A minibinder against ribosomal protein S1

The target was protein S1 of the small ribosomal subunit of Sinosporangium album, possibly only part of the full protein. Its site was a set of strands and loops mixing hydrophobic and charged side chains. The starting design was a helical minibinder of 63 residues. All structures and binding effects described here were computed, not observed.

Target sequence: MVKKRKSETVIEFLGTLEPGQVRQGVVTSIERFGVFVDLGGADGLVNAAELTWRHFDDWSEIVEVGQEVVVMVLDVDLDRERLSLSLKALQADPLVEIARTRLGDVVTGPVTRVVPFGAFVAVAEGVEGLIHVSHFPMGRLPAEGRSLTFRIREINLIHRRVRLDLVQVNGQRH

Starting binder: MSELEELERELREEMPEFLVESGMAIARKYGVKSYEEFLEKIPNMSNNEWWDVAEEMEEEKKR

Computed backbone of the complex, before any changes:
């Protein structure tokens, strides 16, 4: 296709948008880096980090081409004609719910992954927390899947970090 | 074995295969060399950084 100036109508539409606006759109394509959504005057990108708070293995768990969706405008770059959108900004943030209702609580959950500085554990759906290695006897980290009992010590909503204190390592399942 | 090869292995263990490609594109473009650094980079990526990765990956697909 001959390279041509984007429609002045498209540029005019982009000029009507501002960060924080909520708009309806239609998913037009699903790519390895995100999803394109048409707002009726321009396409925007919902990058992979803006799709959902939850883990997913397949785009079909999140959206389908042709699906009507509601998005929040993250950014409009008129010079580059780029529109950036979020789906997850309009979903319930599970970390906020934990912060409101469970801070200081003692909870049981499985080790989800182990790193040199500690064990990550499932606090709730879509929320992991970290128990620092110093909490474990002799610095011995538990195996993935091991059930632990822990206290929710600290939550940072800006950095999305959950710090946990180990209460006990629970028995193996039989 | 290089830092990037180790990172790719960790990404393949921790995320769906289709996200590994975009994760490695990010790592190569922004000099991310460990899984810990990757976990810090992603939430701090700008919208234009995401767009730059998107456009680069689309160009690679055309080749």
């Amino acid at each position: 296709m001959v390279k041509k100036r984007k429609s002045e109508t498209v540029i005019e539409f982009l000029g009507t948008l501002e960060p924080g606006q909520v708009r309806q759109g239609v998913v037009t394509s699903i790519e390895r880096f995100g999803v394109f959504v048409d707002l009726g005057g321009a396409d925007g990108l919902v990058n992979a980090a803006e799709l959902t708070w939850r883990h997913f293995d397949d785009w079909s768990e999140i959206v389908e081409v042709g699906q009507e969706v509601v998005v929040m405008v993250l950014d409009v770059d008129l010079d580059r004609e780029r529109l950036s959108l979020s789906l997850k900004a309009l979903q319930a943030d599970p970390l906020v719910e934990i912060a409101r209702t469970r801070l200081g609580d003692v909870v049981t959950g499985p080790v989800t992954r182990v790193v040199p500085f500690g064990a990550f554990v499932a606090v709730a759906e879509g929320v992991e927390g970290l128990i620092h290695v110093s909490h474990f006897p002799m610095g011995r980290l538990p195996a993935e899947g091991r059930s632990l009992t822990f206290r929710i010590r600290e939550i940072n909503l800006i950095h999305r970090r959950v710090r946990l204190d180990l209460v006990q390592v629970n028995g193996q399942r039989h | 074995m290089s830092e990037l090869e180790e990172l790719e292995r960790e990404l393949r263990e921790e995320m769906p295969e289709f996200l590994v490609e975009s994760g490695m594109a990010i790592a190569r473009k922004y000099g991310v060399k460990s899984y810990e650094e990757f976990l810090e980079k992603i939430p701090n990526m700008s919208n234009n950084e995401w767009w730059d990765v998107a456009e680069e990956m689309e160009e690679e697909k055309k080749r």

Binder helix 4 lay along a target surface that included F33, F36, L45 and R82, while helix 2 reached target R32 and the stretch from F56 to W59. Mutations always refer to the binder, and each trial began from the running best, initially the starting design.

Trial 1 made W50->I in helix 4, where the tryptophan had rested against target N47 and A48. Think of it as a predicted downgrade to binding. The variant could not be placed reliably on the target, perhaps because a short, branched isoleucine could not cover the same surface as the broad ring. It was dropped.

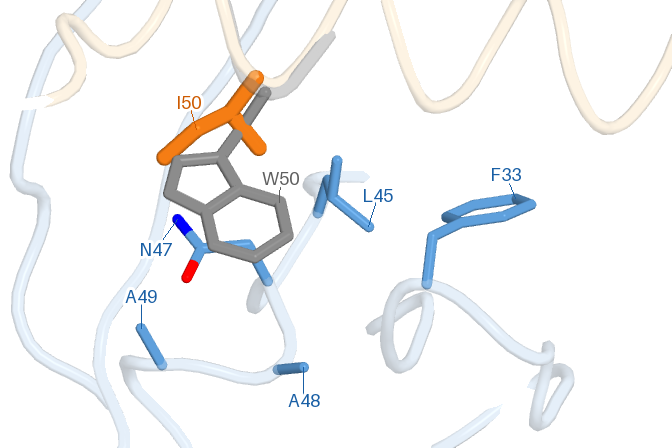
W50->I overlaid on the earlier pose near target N47 and A48, with the old side chain gray, the new one orange and target residues blue. These views use one predicted model apiece and draw its polar contacts as dashes; the text follows the consensus of the predictions, so the two can differ.

Trial 2 made S22->V in helix 2, where the serine touched target R32 and F33. Here the mutation raised predicted binding. Valine kept both neighbors, and its methyl groups probably suited the phenyl ring and the arginine's hydrocarbon stem better than a hydroxyl had. This became the running best.

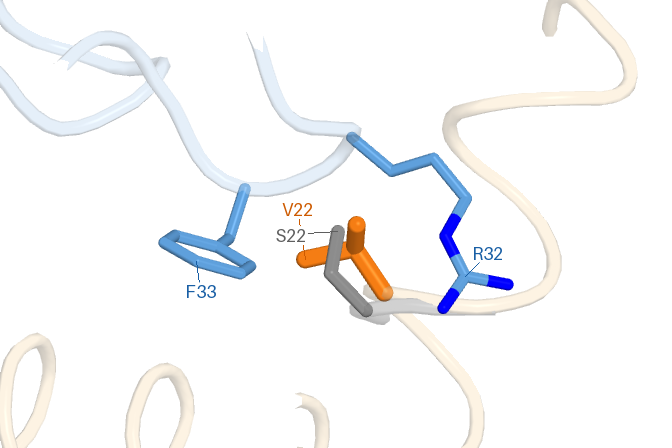
S22->V beside target R32 and F33.

Trial 3 made Y35->K/N47->Y/A54->I. Binder Y35, in helix 3, had touched target V115. In helix 4, binder N47 had met target L74, D75 and S84, and A54 had faced target F33. This variant was predicted to be a much weaker binder than the running best and was discarded. Its placement was uncertain. Larger side chains at 47 and 54 may have crowded the interface, but the three effects could not be separated.

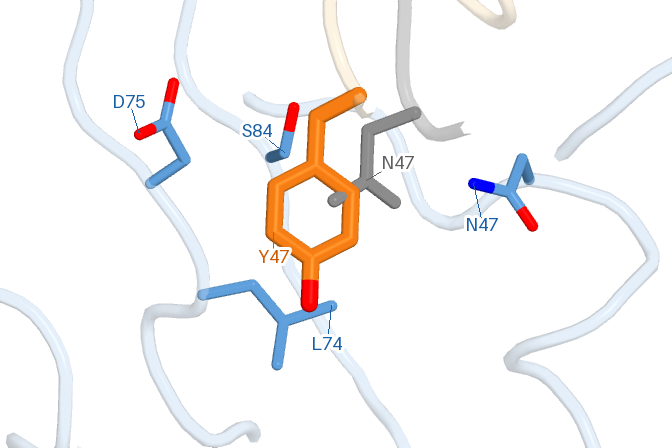
N47->Y among target N47, L74, D75 and S84.

Trial 4 made L39->H/A54->E/E58->R. Binder L39, in helix 3, had grazed target R113, while A54 and E58 both touched target F33, with E58 also near the like charge of target E31. Relative to the running best, these mutations made a far poorer predicted binder, and none was kept. No dependable binding geometry emerged. Burying a glutamate against F33 could have been costly, though the other mutations may have contributed.

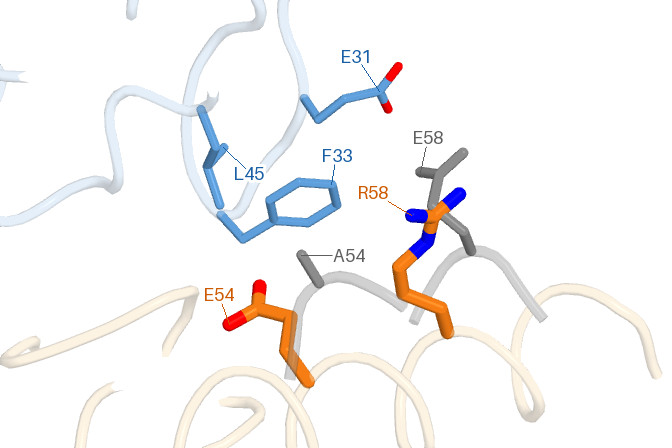
A54->E/E58->R overlaid on the earlier pose near target E31, F33 and L45.

Trial 5 made Y35->F/E55->R/M57->P. Binder Y35 had contacted target V115, and in helix 4, E55 had formed a salt bridge with target R82 while M57 lay against target R32 and F33. Think of this set as a large downgrade to predicted binding. The modelled complex was unreliable, and the set was dropped. Proline disrupts helices and an arginine at 55 could repel R82, so either was a plausible cause.

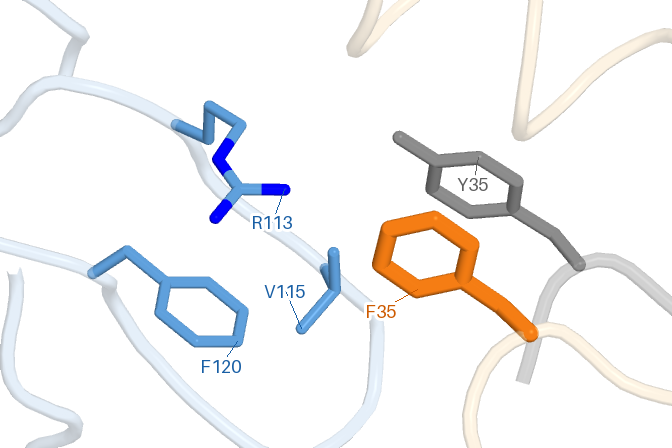
Y35->F near target R113, V115 and F120.

Trial 6 made L39->E alone, replacing the leucine that brushed target R113. Here the mutation lowered predicted binding and was not kept. The glutamate made no lasting contact with the target, despite the nearby arginine. So marginal a contact hardly explained the loss, and the leucine may instead have supported the binder's own fold.

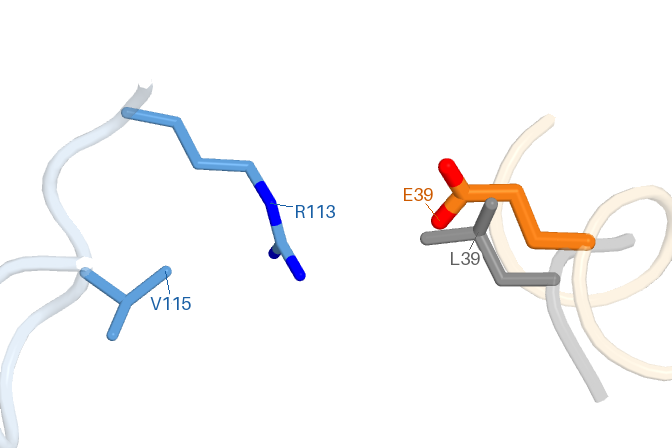
L39->E near target R113 and V115.

Trial 7 made E58->K, replacing the glutamate that touched target F33 and sat close to target E31. The variant was predicted to be a stronger binder than the running best, and took its place. Lysine touched both F33 and F36, although binder P16, N47 and W50 lost contact with target D57, L74 and A49, respectively. The gain probably came from removing charge repulsion and laying a long hydrocarbon stem against the rings. Arginine might have done likewise in trial 4, but its companion mutations obscured its effect.

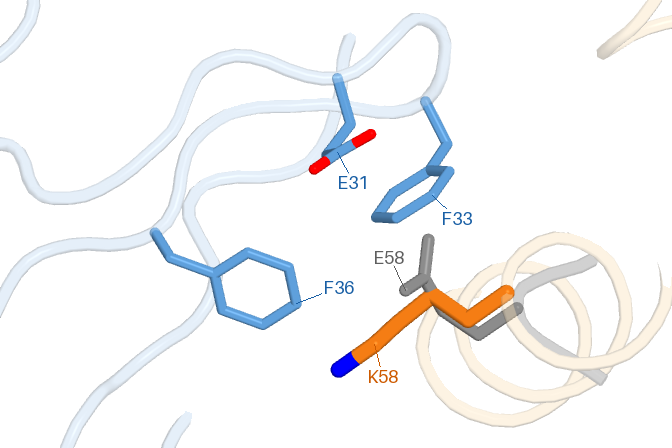
E58->K beside target E31, F33 and F36.

Trial 8 made N48->K/D52->Q/A54->V, all in helix 4. Binder N48 had hydrogen bonded to target D77 and R82, D52 had formed a salt bridge with R82, and A54 had touched target F33. Relative to the running best, the set made a much poorer binder in the prediction and was rejected. With no trustworthy placement, the cause remained open. It could have been disruption of the polar network around R82, added bulk at 54, or both.

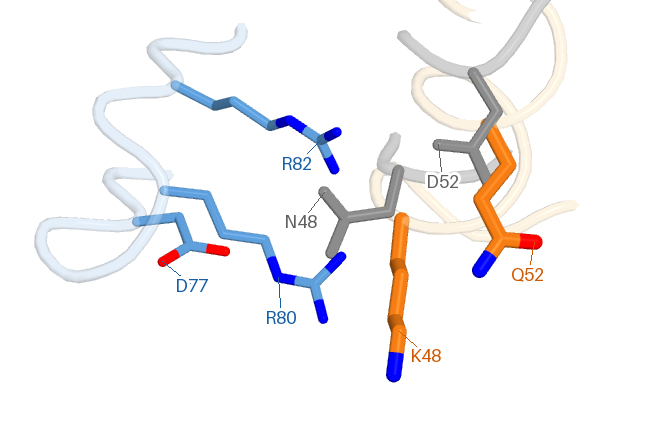
N48->K/D52->Q near target D77, R80 and R82.

Trial 9 made E14->H/F18->E/W51->F. Binder E14, in helix 1, had been near the like charge of target E144, and F18, in helix 2, had touched target R32, F56, D57 and W59. Binder W51, in helix 4, had nestled among target F36, L45, R82 and L83, hydrogen bonding to S84 and the L83 backbone. Think of the combination as a severe predicted downgrade. It found no convincing position on the target and was dropped. Both aromatic contacts had changed at once, so neither could be singled out.

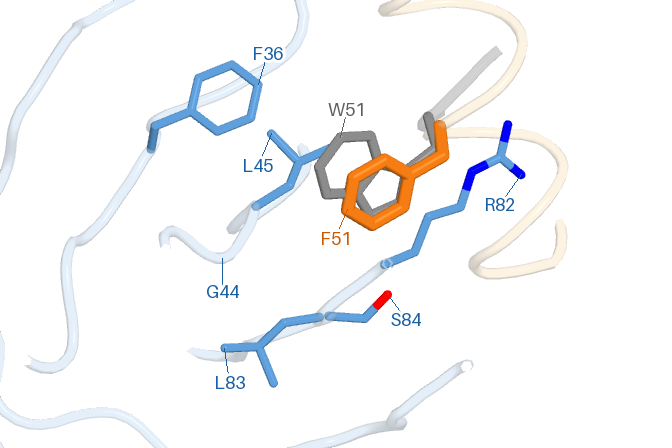
W51->F among target F36, L45, R82, L83 and S84.

Trial 10 made F18->G, removing the ring that met target R32, F56, D57 and W59. Here the mutation kept predicted binding about steady, and the running best stayed. Glycine only skimmed R32. The ring's contacts, broad as they looked, apparently contributed little overall.

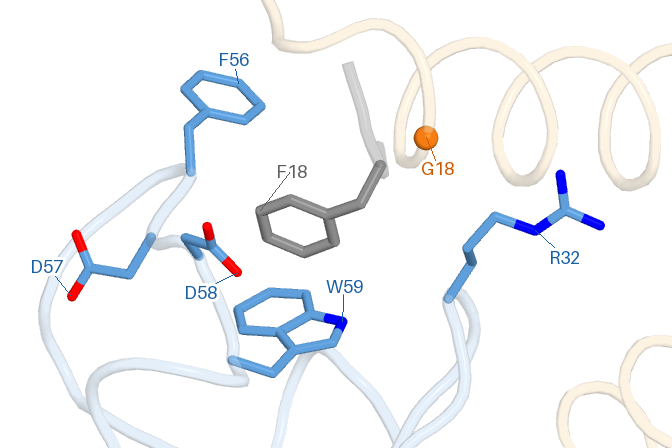
F18->G near target R32, F56, D57 and W59.

Trial 11 made E36->S/D52->I/A54->F. Binder E36, in helix 3, had lightly touched target P116, D52 had paired with target R82, and A54 had faced target F33. This variant was modelled as a far weaker binder than the running best and was set aside. Its placement was again doubtful. A salt bridge partner was gone, and every set that enlarged position 54 had fared badly, which suggested a tight space without proving it.

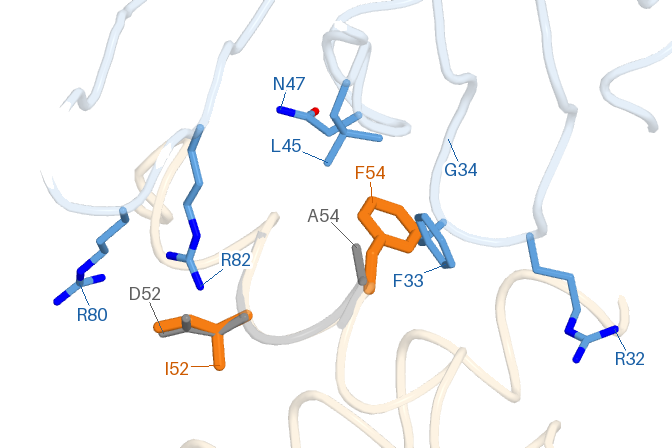
A54->F/D52->I overlaid on the earlier pose near target F33, L45 and R82.

Trial 12 made W51->F alone, at the tryptophan that lay between target F36, L45 and R82 and hydrogen bonded to L83 and S84. Relative to the running best, it made a far poorer predicted binder and was discarded. No reliable complex was obtained. Phenylalanine is smaller and lacks the indole NH, so it probably lost both fit and hydrogen bonding. This mutation by itself could have accounted for trial 9.

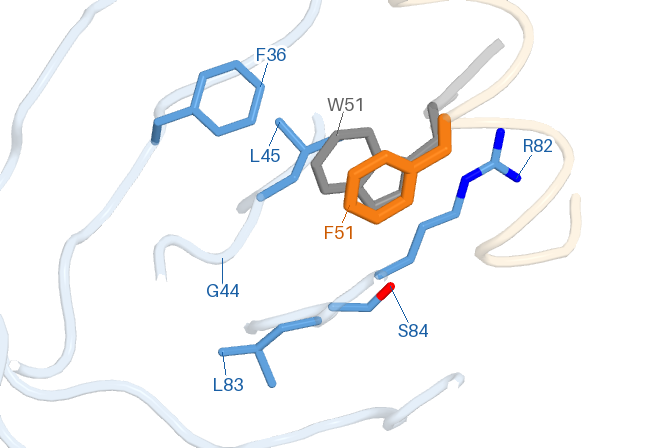
W51->F beside target F36, L45, L83 and S84.

Trial 13 made E14->L/N48->W/D52->E. Binder E14 had been near target E144, N48 had hydrogen bonded to target D77 and R82, and D52 had paired with R82. Think of these as a major downgrade to expected binding. The variant had no well-defined position and was dropped. Since 52 remained acidic, replacing the compact asparagine with tryptophan was the likelier cause, though it was not isolated.

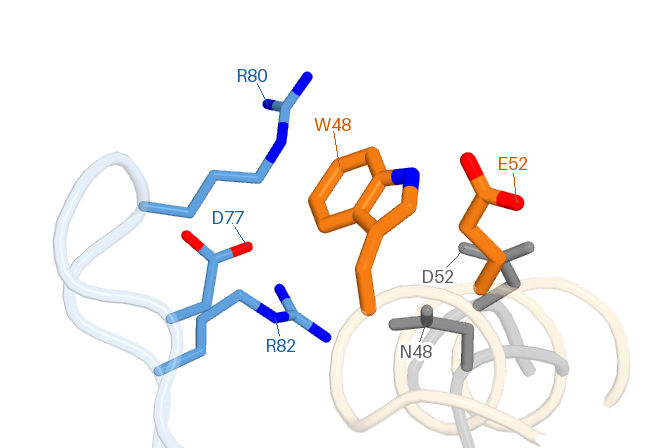
N48->W/D52->E near target D77, R80 and R82.

Trial 14 made F18->M/E55->L/K61->D. Binder F18 had touched target R32, F56, D57 and W59, while E55 and K61, in helix 4, had formed salt bridges with target R82 and E31, respectively. Here the set raised predicted binding and became the running best. Methionine met target R32, D58 and W59, and binder P16 regained target D57. Binder L55 merely brushed R82, and D61 formed a salt bridge with R32 despite lying near E31. The new charge pair or methionine's flexibility may have helped, but neither was tested alone.

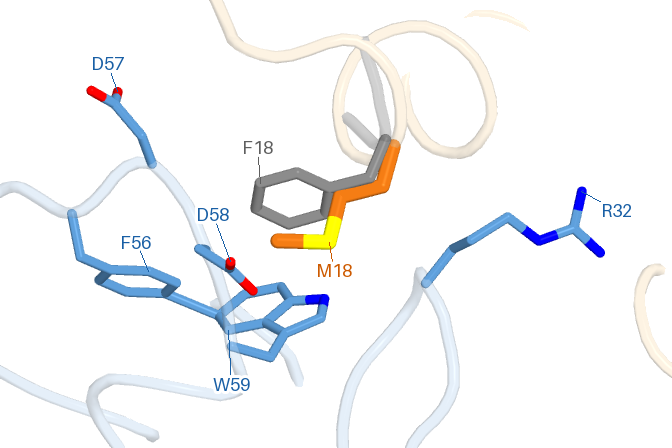
F18->M near target R32, D58 and W59.

Trial 15 made N47->Q/D52->S/A54->G. Binder N47 had touched target D75 and S84, D52 had paired with target R82, and A54 had rested on target F33. The variant was predicted to be a weaker binder than the running best and was not kept. Glutamine retained those neighbors and added a hydrogen bond to target N47, and binder M18 reached target F56. However, serine offered R82 only a hydrogen bond, and glycine scarcely reached F33. Those losses, with glycine's tendency to loosen helices, probably outweighed the gains.

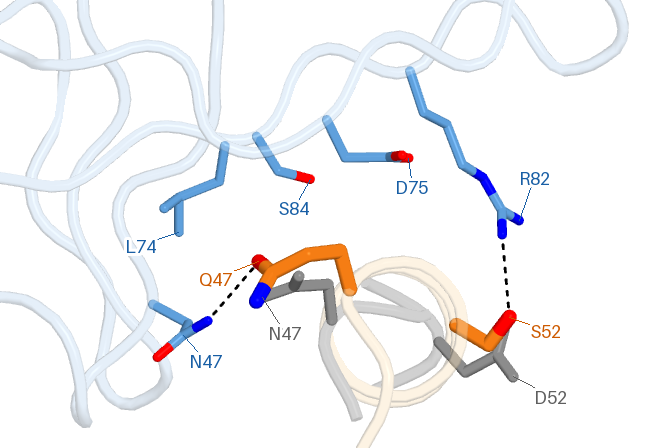
N47->Q/D52->S near target N47, D75, R82 and S84.

Trial 16 made V22->A, trimming the valine that lay against target R32 and F33. Relative to the running best, this made a poorer predicted binder and was dropped. Alanine still touched both residues, but binder M18 lost target D58. Together with trial 2, this suggested that valine filled the space better than either smaller residue.

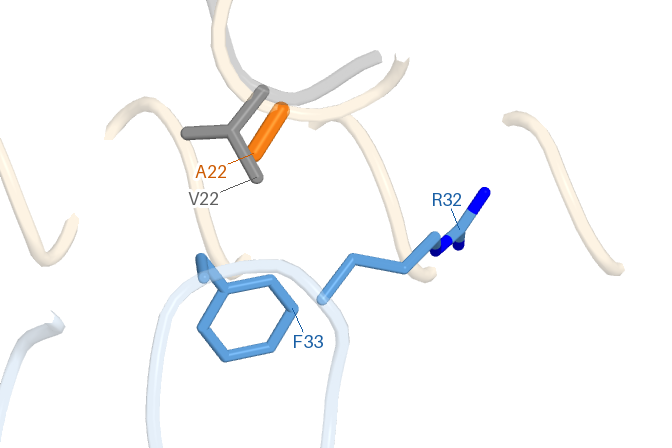
V22->A beside target R32 and F33.

The best design overall came from trial 14 and carried F18->M/S22->V/E55->L/E58->K/K61->D. It was predicted to bind far better than the starting design, with a confidently modelled interface.

Final binder: MSELEELERELREEMPEMLVEVGMAIARKYGVKSYEEFLEKIPNMSNNEWWDVALEMKEEDKR

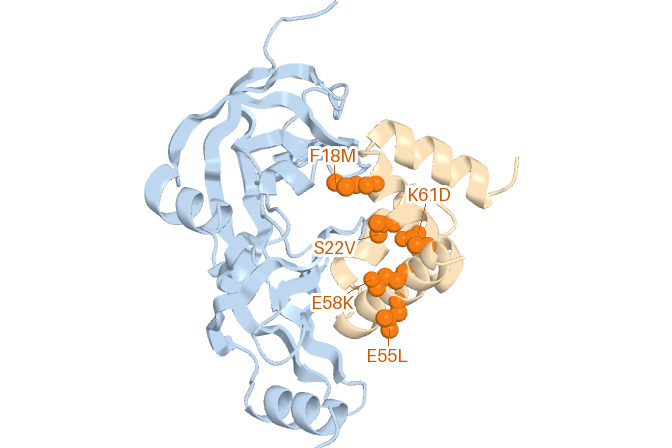
The final complex, with the target pale blue, the binder pale orange and side chains that differ from the start as orange spheres.

For this target, the predictions favored tryptophan at binder position 51, lying against target F36 and L45 and hydrogen bonding to L83 and S84, with a second tryptophan at 50. Around target R32 and F33, they favored valine at 22 over smaller residues, and lysine at 58 over an acid near target E31. Leucine at 39 was worth keeping, whereas position 18 needed no ring.

Less directly, the combined mutations favored keeping binder N48 and D52 as polar partners for target R82, and a small alanine at 54 against target F33. An acid at 61 could pair with target R32, and the salt bridge from 55 appeared dispensable. The predictions argued against shrinking either tryptophan and, more tentatively, against bulk at 48 or 54 and proline or glycine within helix 4.